The target was the anti-sigma factor antagonist from Pseudobutyrivibrio.

Target sequence: MTINEKIESDKIVLEVEGKIDSMTTPQLQDAILLSLQKMKNLEVDFAGVSYISSAGLRALLMGVKTAQSKQGSMVLLNVAEPVQEIFKMTGFSDIFVIK

Starting nanobody, numbered sequentially along its chain: QVQLVESGGGLVQAGDSLRLSCAASGRTSDDHLDGWFRQALGKEREFVAVIIEIVGRTYYTDSVKGRFTISRDNAKNTVYLQMNSLKPEDTAVYYCARINDLMFLVGRSTDLVDYWGQGTQVTVSS

The predicted pose of the binder on its target:
């Protein structure tokens, strides 16, 4: 799994490529938390994401809560339909901001 | 490695209730789906119910909604299927399933099931 960081004036964008599973989730979680130490607004670009596990869902939830604690935001971009359906069926679509 | 053992099947009359149990042993996690499937004679194995362990959400096939309830006792590592108002068309071998891949929620493919139980027969006479 690869993650490319882009720093913009008011946010960080993380471009994620690959599967988000139990093996790769620690890398994603670290990138999210490190980005939120630098800025309060984060976008996570899912254009290259084909799969997310329950561990991945927990990491995203931690990111949302961390951003909220800093009065910022975490937004998920370009989420593919199968991954959007997982968010819906698990109830995380009520928590995640998806654009 | 996970082992699943079903119990609670039997012969009952239409309108009766049964509760199936599925005891899991071996290494387990909180990040899985537990499900029930059934296979009537001469038919393909079909989805009945699923519970999503991480959030406790449940989903059912339409023919059992309002009659069947899937639940989990985390202390016993056991999944239940409470079957009320049983009908002759509920007659089948019932299998419990453990599923680690959340893509199951999208297509409900049996290919995504990681572990099956050996099955328990439920027979509902009219």
């Amino acid at each position: 799994m690869t993650i490319n960081e882009k720093i913009e004036s008011d946010k960080i964008v993380l471009e994620v490529e690959g599967k988000i599973d139990s093996m790769t989730t620690p890398q994603l979680q670290d990138a999210i938390l490190l980005s939120l130490q630098k800025m309060k607004n984060l976008e996570v670009d899912f254009a290259g994401v084909s799969y997310i596990s329950s561990a991945g869902l927990r990491a995203l939830l931690m990111g949302v809560k961390t951003a909220q604690s800093k009065q910022g935001s975490m937004v998920l971009l370009n989420v593919a339909e199968p991954v959007q359906e997982i968010f819906k069926m698990t109830g995380f679509s009520d928590i995640f901001v998806i654009k | 490695q996970v082992q699943l053992v079903e119990s609670g099947g039997g012969l009952v009359q239409a309108g009766d209730s049964l509760r199936l149990s599925c005891a899991a042993s071996g290494r387990t996690s909180d990040d899985h789906l537990d499900g029930w499937f059934r296979q009537a004679l001469g038919k393909e194995r079909e989805f009945v119910a699923v519970i999503i362990e991480i959030v406790g959400r449940t989903y059912y096939t339409d023919s059992v909604k309002g009659r069947f309830t899937i639940s989990r006792d985390n202390a016993k590592n056991t999944v239940y299927l409470q079957m009320n108002s049983l009908k002759p068309e509920d007659t089948a071998v019932y299998y419990c399933a453990r599923i680690n891949d959340l893509m199951f929620l999208v297509g409900r493919s049996t290919d995504l099931v990681d572990y099956w139980g050996q099955g328990t027969q439920v027979t509902v006479s009219s």

All structures and changes in binding described here were predicted by computation, and none was confirmed by measurement.

The first mutant changed I to L at position 54, in the binder's CDR2, and ranked better than the starting design. The isoleucine had rested against target S54 and R58, whereas the leucine kept R58 and exchanged S54 for the nonpolar L57 and F92. Leucine branches farther from the backbone, which may have helped it reach these hydrophobic partners. This mutant became the template, the design on which further substitutions were made.

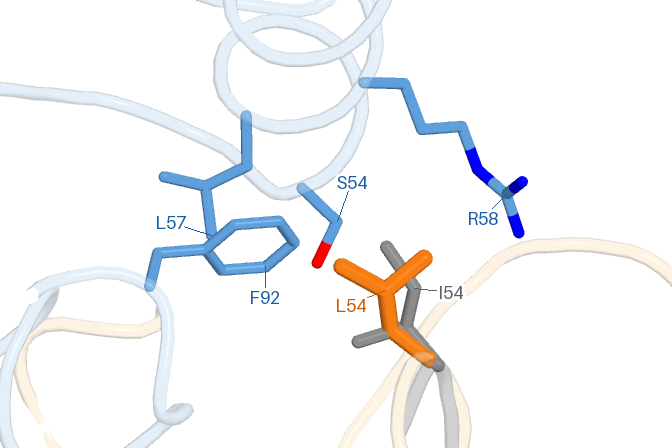
I to L at position 54, with the old side chain in gray, the new one in orange, and target S54, L57, R58 and F92 in blue. In every panel, a dashed line is a polar contact in that particular model; a bond that most other predictions lack is treated as absent in the text.

With G to D at position 56, M to Y at position 103 and V to R at position 106, predicted affinity rose. In CDR3, Y103 kept the methionine's contacts with target Y51, P82 and I86 and added a hydrogen bond to the backbone of target I52. Binder R106 lay against target P82 and E85, as the valine had, but its positive charge also allowed salt bridges to E81 and E85. Position 56 had no consistent target contact before or after. Either new polar interaction could explain the gain, and all three substitutions entered the template.

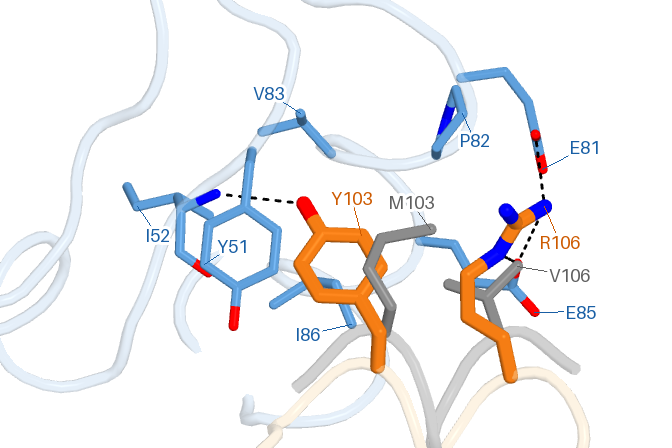
M to Y at position 103 and V to R at position 106, near target Y51, I52, E81, P82, E85 and I86.

Changing V to L at position 55 and Y back to M at position 103 was predicted to strengthen binding. L55 retained the valine's contacts with target T90 and F92 and also reached S54 and L57, while M103 kept only target I86. The binder shifted: its L54 left target L57, and D31 in CDR1 traded a salt bridge with target R58 for hydrogen bonds to S53 and the backbone of S22. Fuller coverage of the hydrophobic patch by L55 plausibly contributed. This mutant became the template.

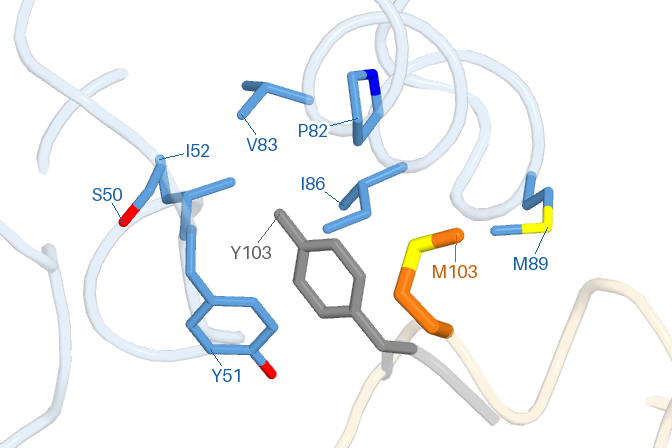
Y to M at position 103, among target residues including Y51, I52, P82 and I86.

The next mutant combined I to M at position 52, L to V at position 55 and Y to F at position 59. It ranked far worse and was not kept. Binder M52 settled against target T90, which the isoleucine had only grazed, but V55 retained only target F92. F59 still touched target M89 but, lacking a hydroxyl, lost the hydrogen bond to its backbone. Binder L102 also left target T90. The blame could not be divided from this mutant alone.

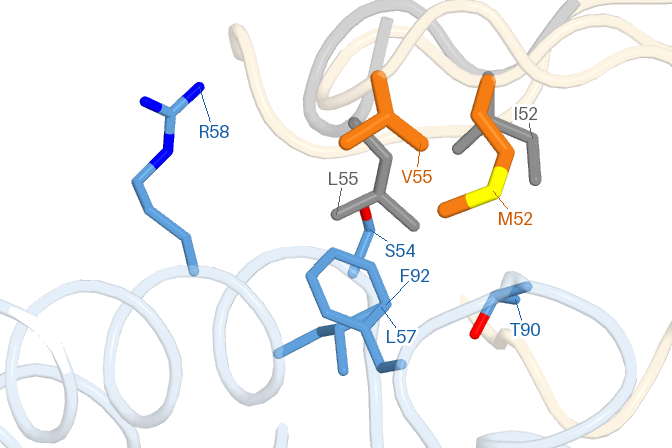
L to V at position 55 and I to M at position 52, with target S54, L57, R58, T90 and F92.

Substituting D to G at position 101, L to V at position 105 and R to E at position 106 made the design far less likely to bind, by the model. In the template, which was retained, L105 had leaned on target M89 and R106 had paired with target E85. The mutant could not be placed reliably, so its contacts were unknown. Repulsion between the new glutamate and target E85 was one possible cause, alongside a shorter side chain at 105 and a more flexible backbone at 101.

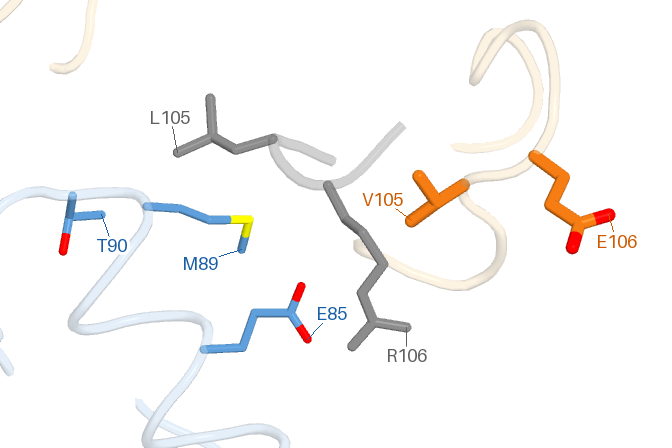
L to V at position 105 and R to E at position 106, overlaid on the template's pose beside target E85, M89 and T90.

Predicted affinity fell steeply with Y to G at position 59, M to I at position 103 and R to H at position 106. G59 lost the hydrogen bond to target M89, I103 left target I86, and H106, shorter than arginine and usually neutral, made no lasting contact. The binder moved, bringing its F47 onto target M89 and its F104 onto target Y51 while drawing D31 away from target S22. The new contacts apparently did not make up for the old, and the template stood.

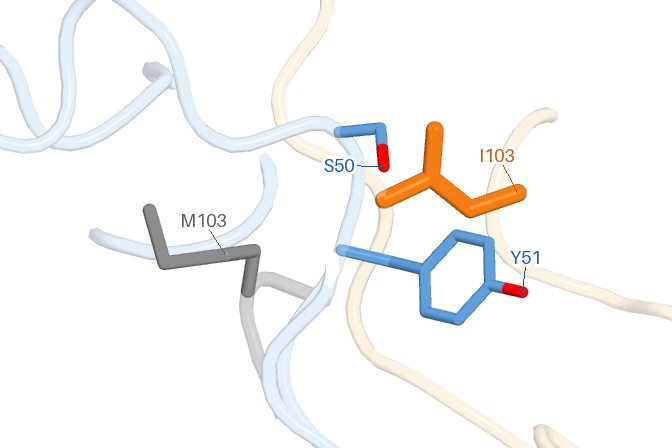
M to I at position 103 near target S50 and Y51, with the template overlaid on the new pose.

Together, D to S at position 31, L to A at position 55 and Y to M at position 59 were predicted to be highly damaging and were dropped. Binder D31 had hydrogen-bonded to target S53 and the backbones of S22, S54 and A55, whereas S31 merely rested against S54 and A55. A carboxylate suits the exposed backbone NH groups at the start of a helix, which may explain part of the loss. In the shifted pose, the new alanine also missed target S54 and L57, and M59 touched target M89 without a hydrogen bond.

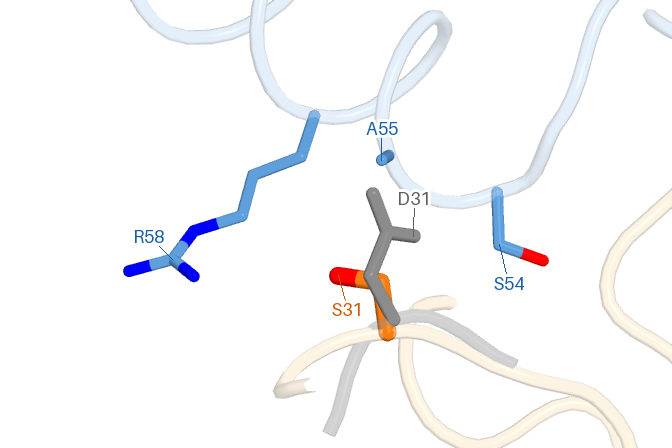
D to S at position 31 near target S54, A55 and R58, with the template overlaid on the new pose.

A mutant carrying I to L at position 52, Y to E at position 59 and L to F at position 102 ranked far below the template. Binder L102 had nestled against target S53, I86 and T90, with a backbone hydrogen bond to Y51. A phenyl ring might have crowded that site, and glutamate was a poor chemical stand-in for binder Y59. No trustworthy pose emerged to test either idea, and the mutant was set aside.

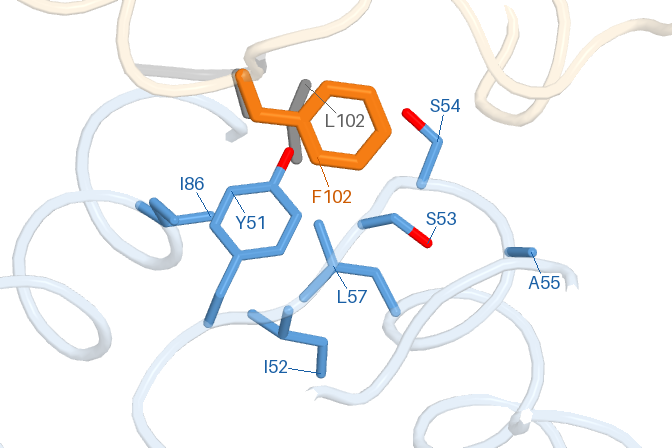
L to F at position 102, overlaid on the template's pose among target residues including Y51, S53, L57 and I86.

On its own, I to M at position 52 was predicted to weaken binding greatly, so the isoleucine stayed. It had only brushed target S54 and T90. The methionine made firmer contact with T90, while binder L55 lost its contact there. The longer side chain may have disturbed nearby packing, since the earlier M52 mutant had also lost other contacts with T90.

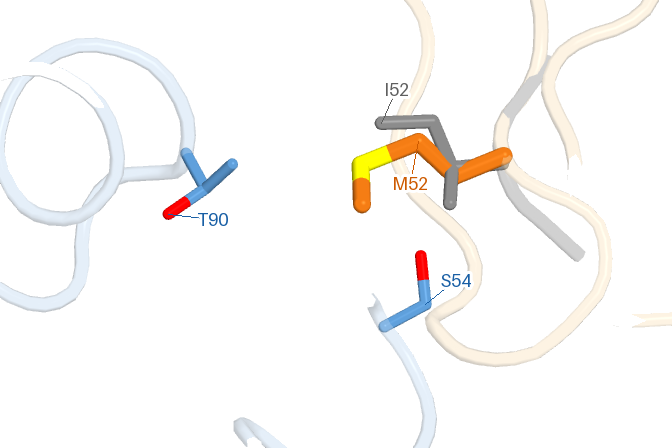
I to M at position 52, beside target S54 and T90.

Pairing D to A at position 31 with Y to R at position 59 lowered predicted affinity sharply, and neither was kept. R59 preserved the hydrogen bond to the backbone of target M89, but A31 could only rest against target S54, without the aspartate's hydrogen bonds. Binder L55 also lost target S54 and L57. These losses seemed to outweigh gains that included a salt bridge from binder E53 to target R58.

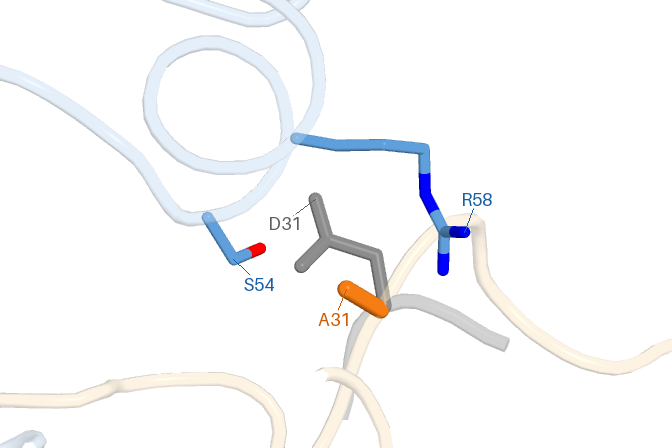
D to A at position 31 near target S54 and R58, with the template overlaid on the new pose.

The single substitution L to Y at position 55 ranked much worse and was discarded. The tyrosine kept target S54, L57 and F92 and added a hydrogen bond to the backbone of S54. However, it lost target T90, and binder L54 lost target A55. The large, flat ring probably fitted less well than leucine, despite its extra bond.

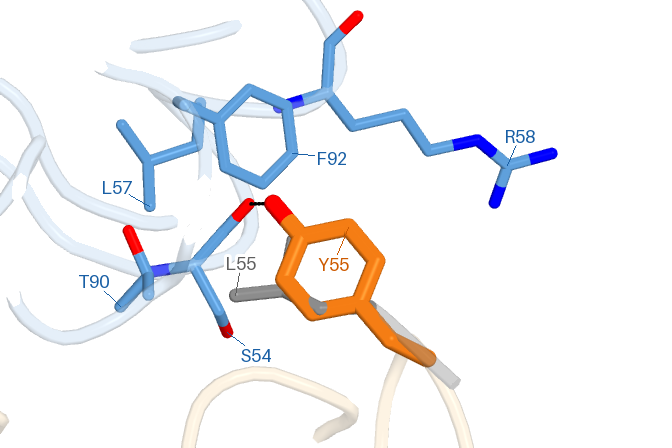
L to Y at position 55, with target S54, L57, R58, T90 and F92.

By the model, L to V at position 55 with L to A at position 112 made binding much less likely, leaving the template unchanged. V55 held target T90 and F92 but not S54 or L57. The pose shifted, with binder L54 moving onto target L57 and F92 and binder D31 parting from target S22. Neither residue at 112 engaged the target consistently, so the contacts said nothing about its role.

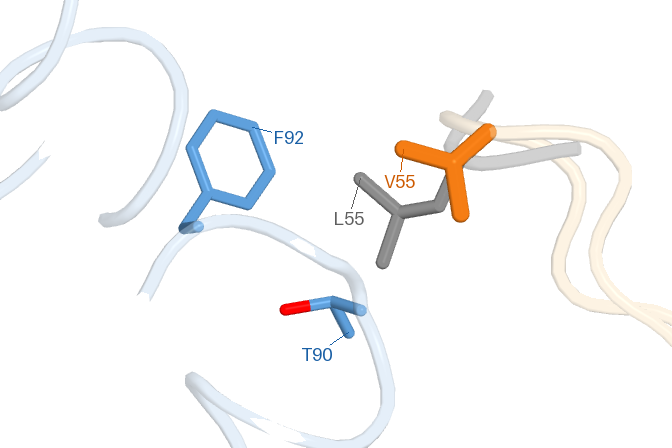
L to V at position 55 near target T90 and F92, with the template overlaid on the new pose.

Next came L to F at position 54 and R to Y at position 57, which were predicted to be very damaging and were not carried forward. F54 kept target S54 and R58 but lost A55. Y57 only skimmed target M89 and T90, where the arginine had hydrogen-bonded to the T90 backbone. Binder Y59 lost its bond to target M89 as well, suggesting that one or both new rings disturbed their neighbours.

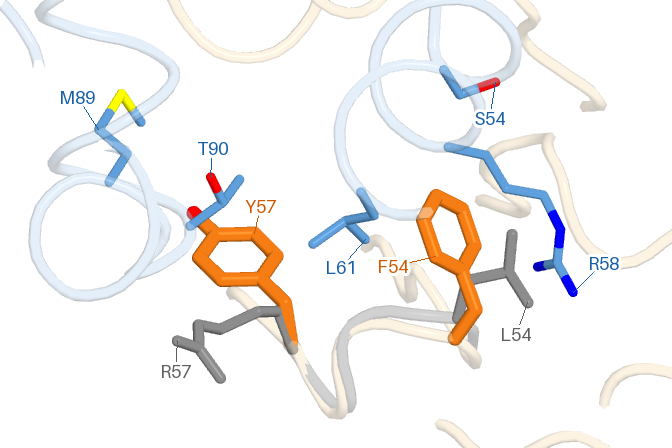
L to F at position 54 and R to Y at position 57 near target S54, R58, M89 and T90, with the template overlaid on the new pose.

When I to M at position 52 accompanied L to V at position 55, the mutant ranked far worse and the template was retained. M52 again met target T90, which binder L102 lost, and V55 lay against target L57, R58 and F92, away from S54 and T90. Because binder Y59 was intact here, the earlier substitution to phenylalanine was not needed for a large decline.

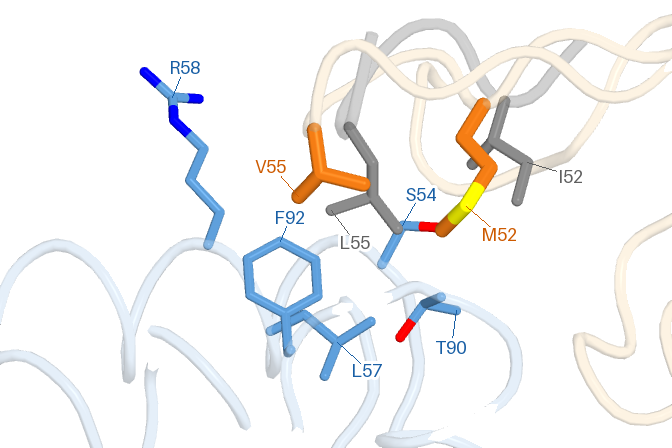
L to V at position 55 and I to M at position 52, beside target S54, L57, R58, T90 and F92.

Taken alone, L to V at position 55 caused a large fall in predicted affinity and was rejected. The valine touched only target T90 and F92. As the binder shifted, its D31 lost hydrogen bonds to target S22 and S53, although its D30 gained a salt bridge with target R58. This isolated the value of leucine, whose extra carbon appeared to help hold the wider pose.

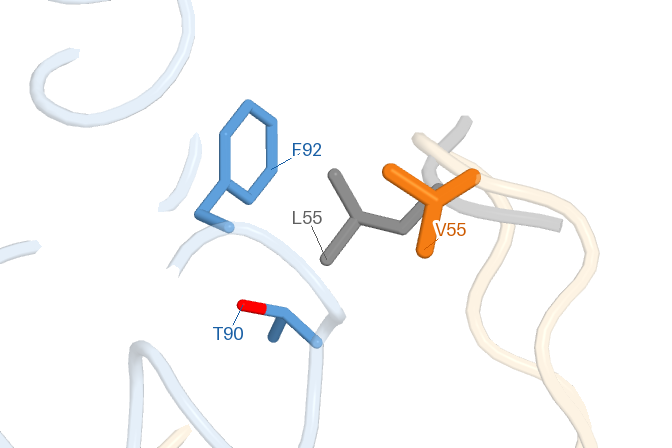
L to V at position 55 beside target T90 and F92, with the template superimposed on the new pose.

Changing D to A at position 101 was predicted to weaken binding severely, and the aspartate was kept. It had made only glancing contact with target Y51, yet the mutant had no dependable pose. Target contacts did not explain this result, though D101 may have supported the shape of CDR3.

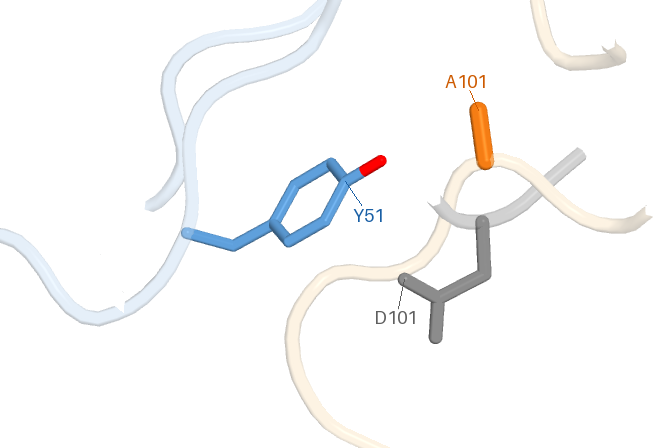
D to A at position 101, overlaid on the template's pose near target Y51.

The best design overall was the third mutant, which ranked far better than the start and had a confidently predicted interface. It carried I to L at position 54, V to L at position 55, G to D at position 56 and V to R at position 106.

Final sequence: QVQLVESGGGLVQAGDSLRLSCAASGRTSDDHLDGWFRQALGKEREFVAVIIELLDRTYYTDSVKGRFTISRDNAKNTVYLQMNSLKPEDTAVYYCARINDLMFLRGRSTDLVDYWGQGTQVTVSS

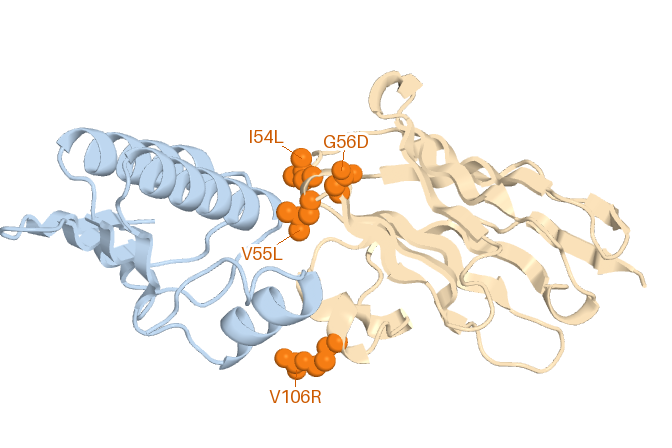
The final complex, with the target in pale blue, the binder in pale orange and side chains that differ from the start as orange spheres.

Against this target, the predictions favored a pair of CDR2 leucines: L54 against target S54, A55 and R58, and L55 spanning target S54, L57, T90 and F92. Each was supported by a single-substitution comparison. Nonpolar L102, M103 and L105 in CDR3 covered target I86, M89 and T90. Around them, the favored polar residues were D31 at the start of the target's S54 helix, R57 and Y59 bonding to the target backbone at T90 and M89, and positively charged R106 facing target E85. These CDR3 and polar contact positions were varied only in combinations, so their individual worth was less certain.

The predictions most clearly disfavored valine or tyrosine at binder position 55, methionine at 52 and alanine at 101. They also ran against combinations that removed D31 or R106, or put aromatic rings at 54, 57 or 102. Binder I52 and D101 were favored despite scarcely meeting the target, so sparse contact did not make a position safe to change.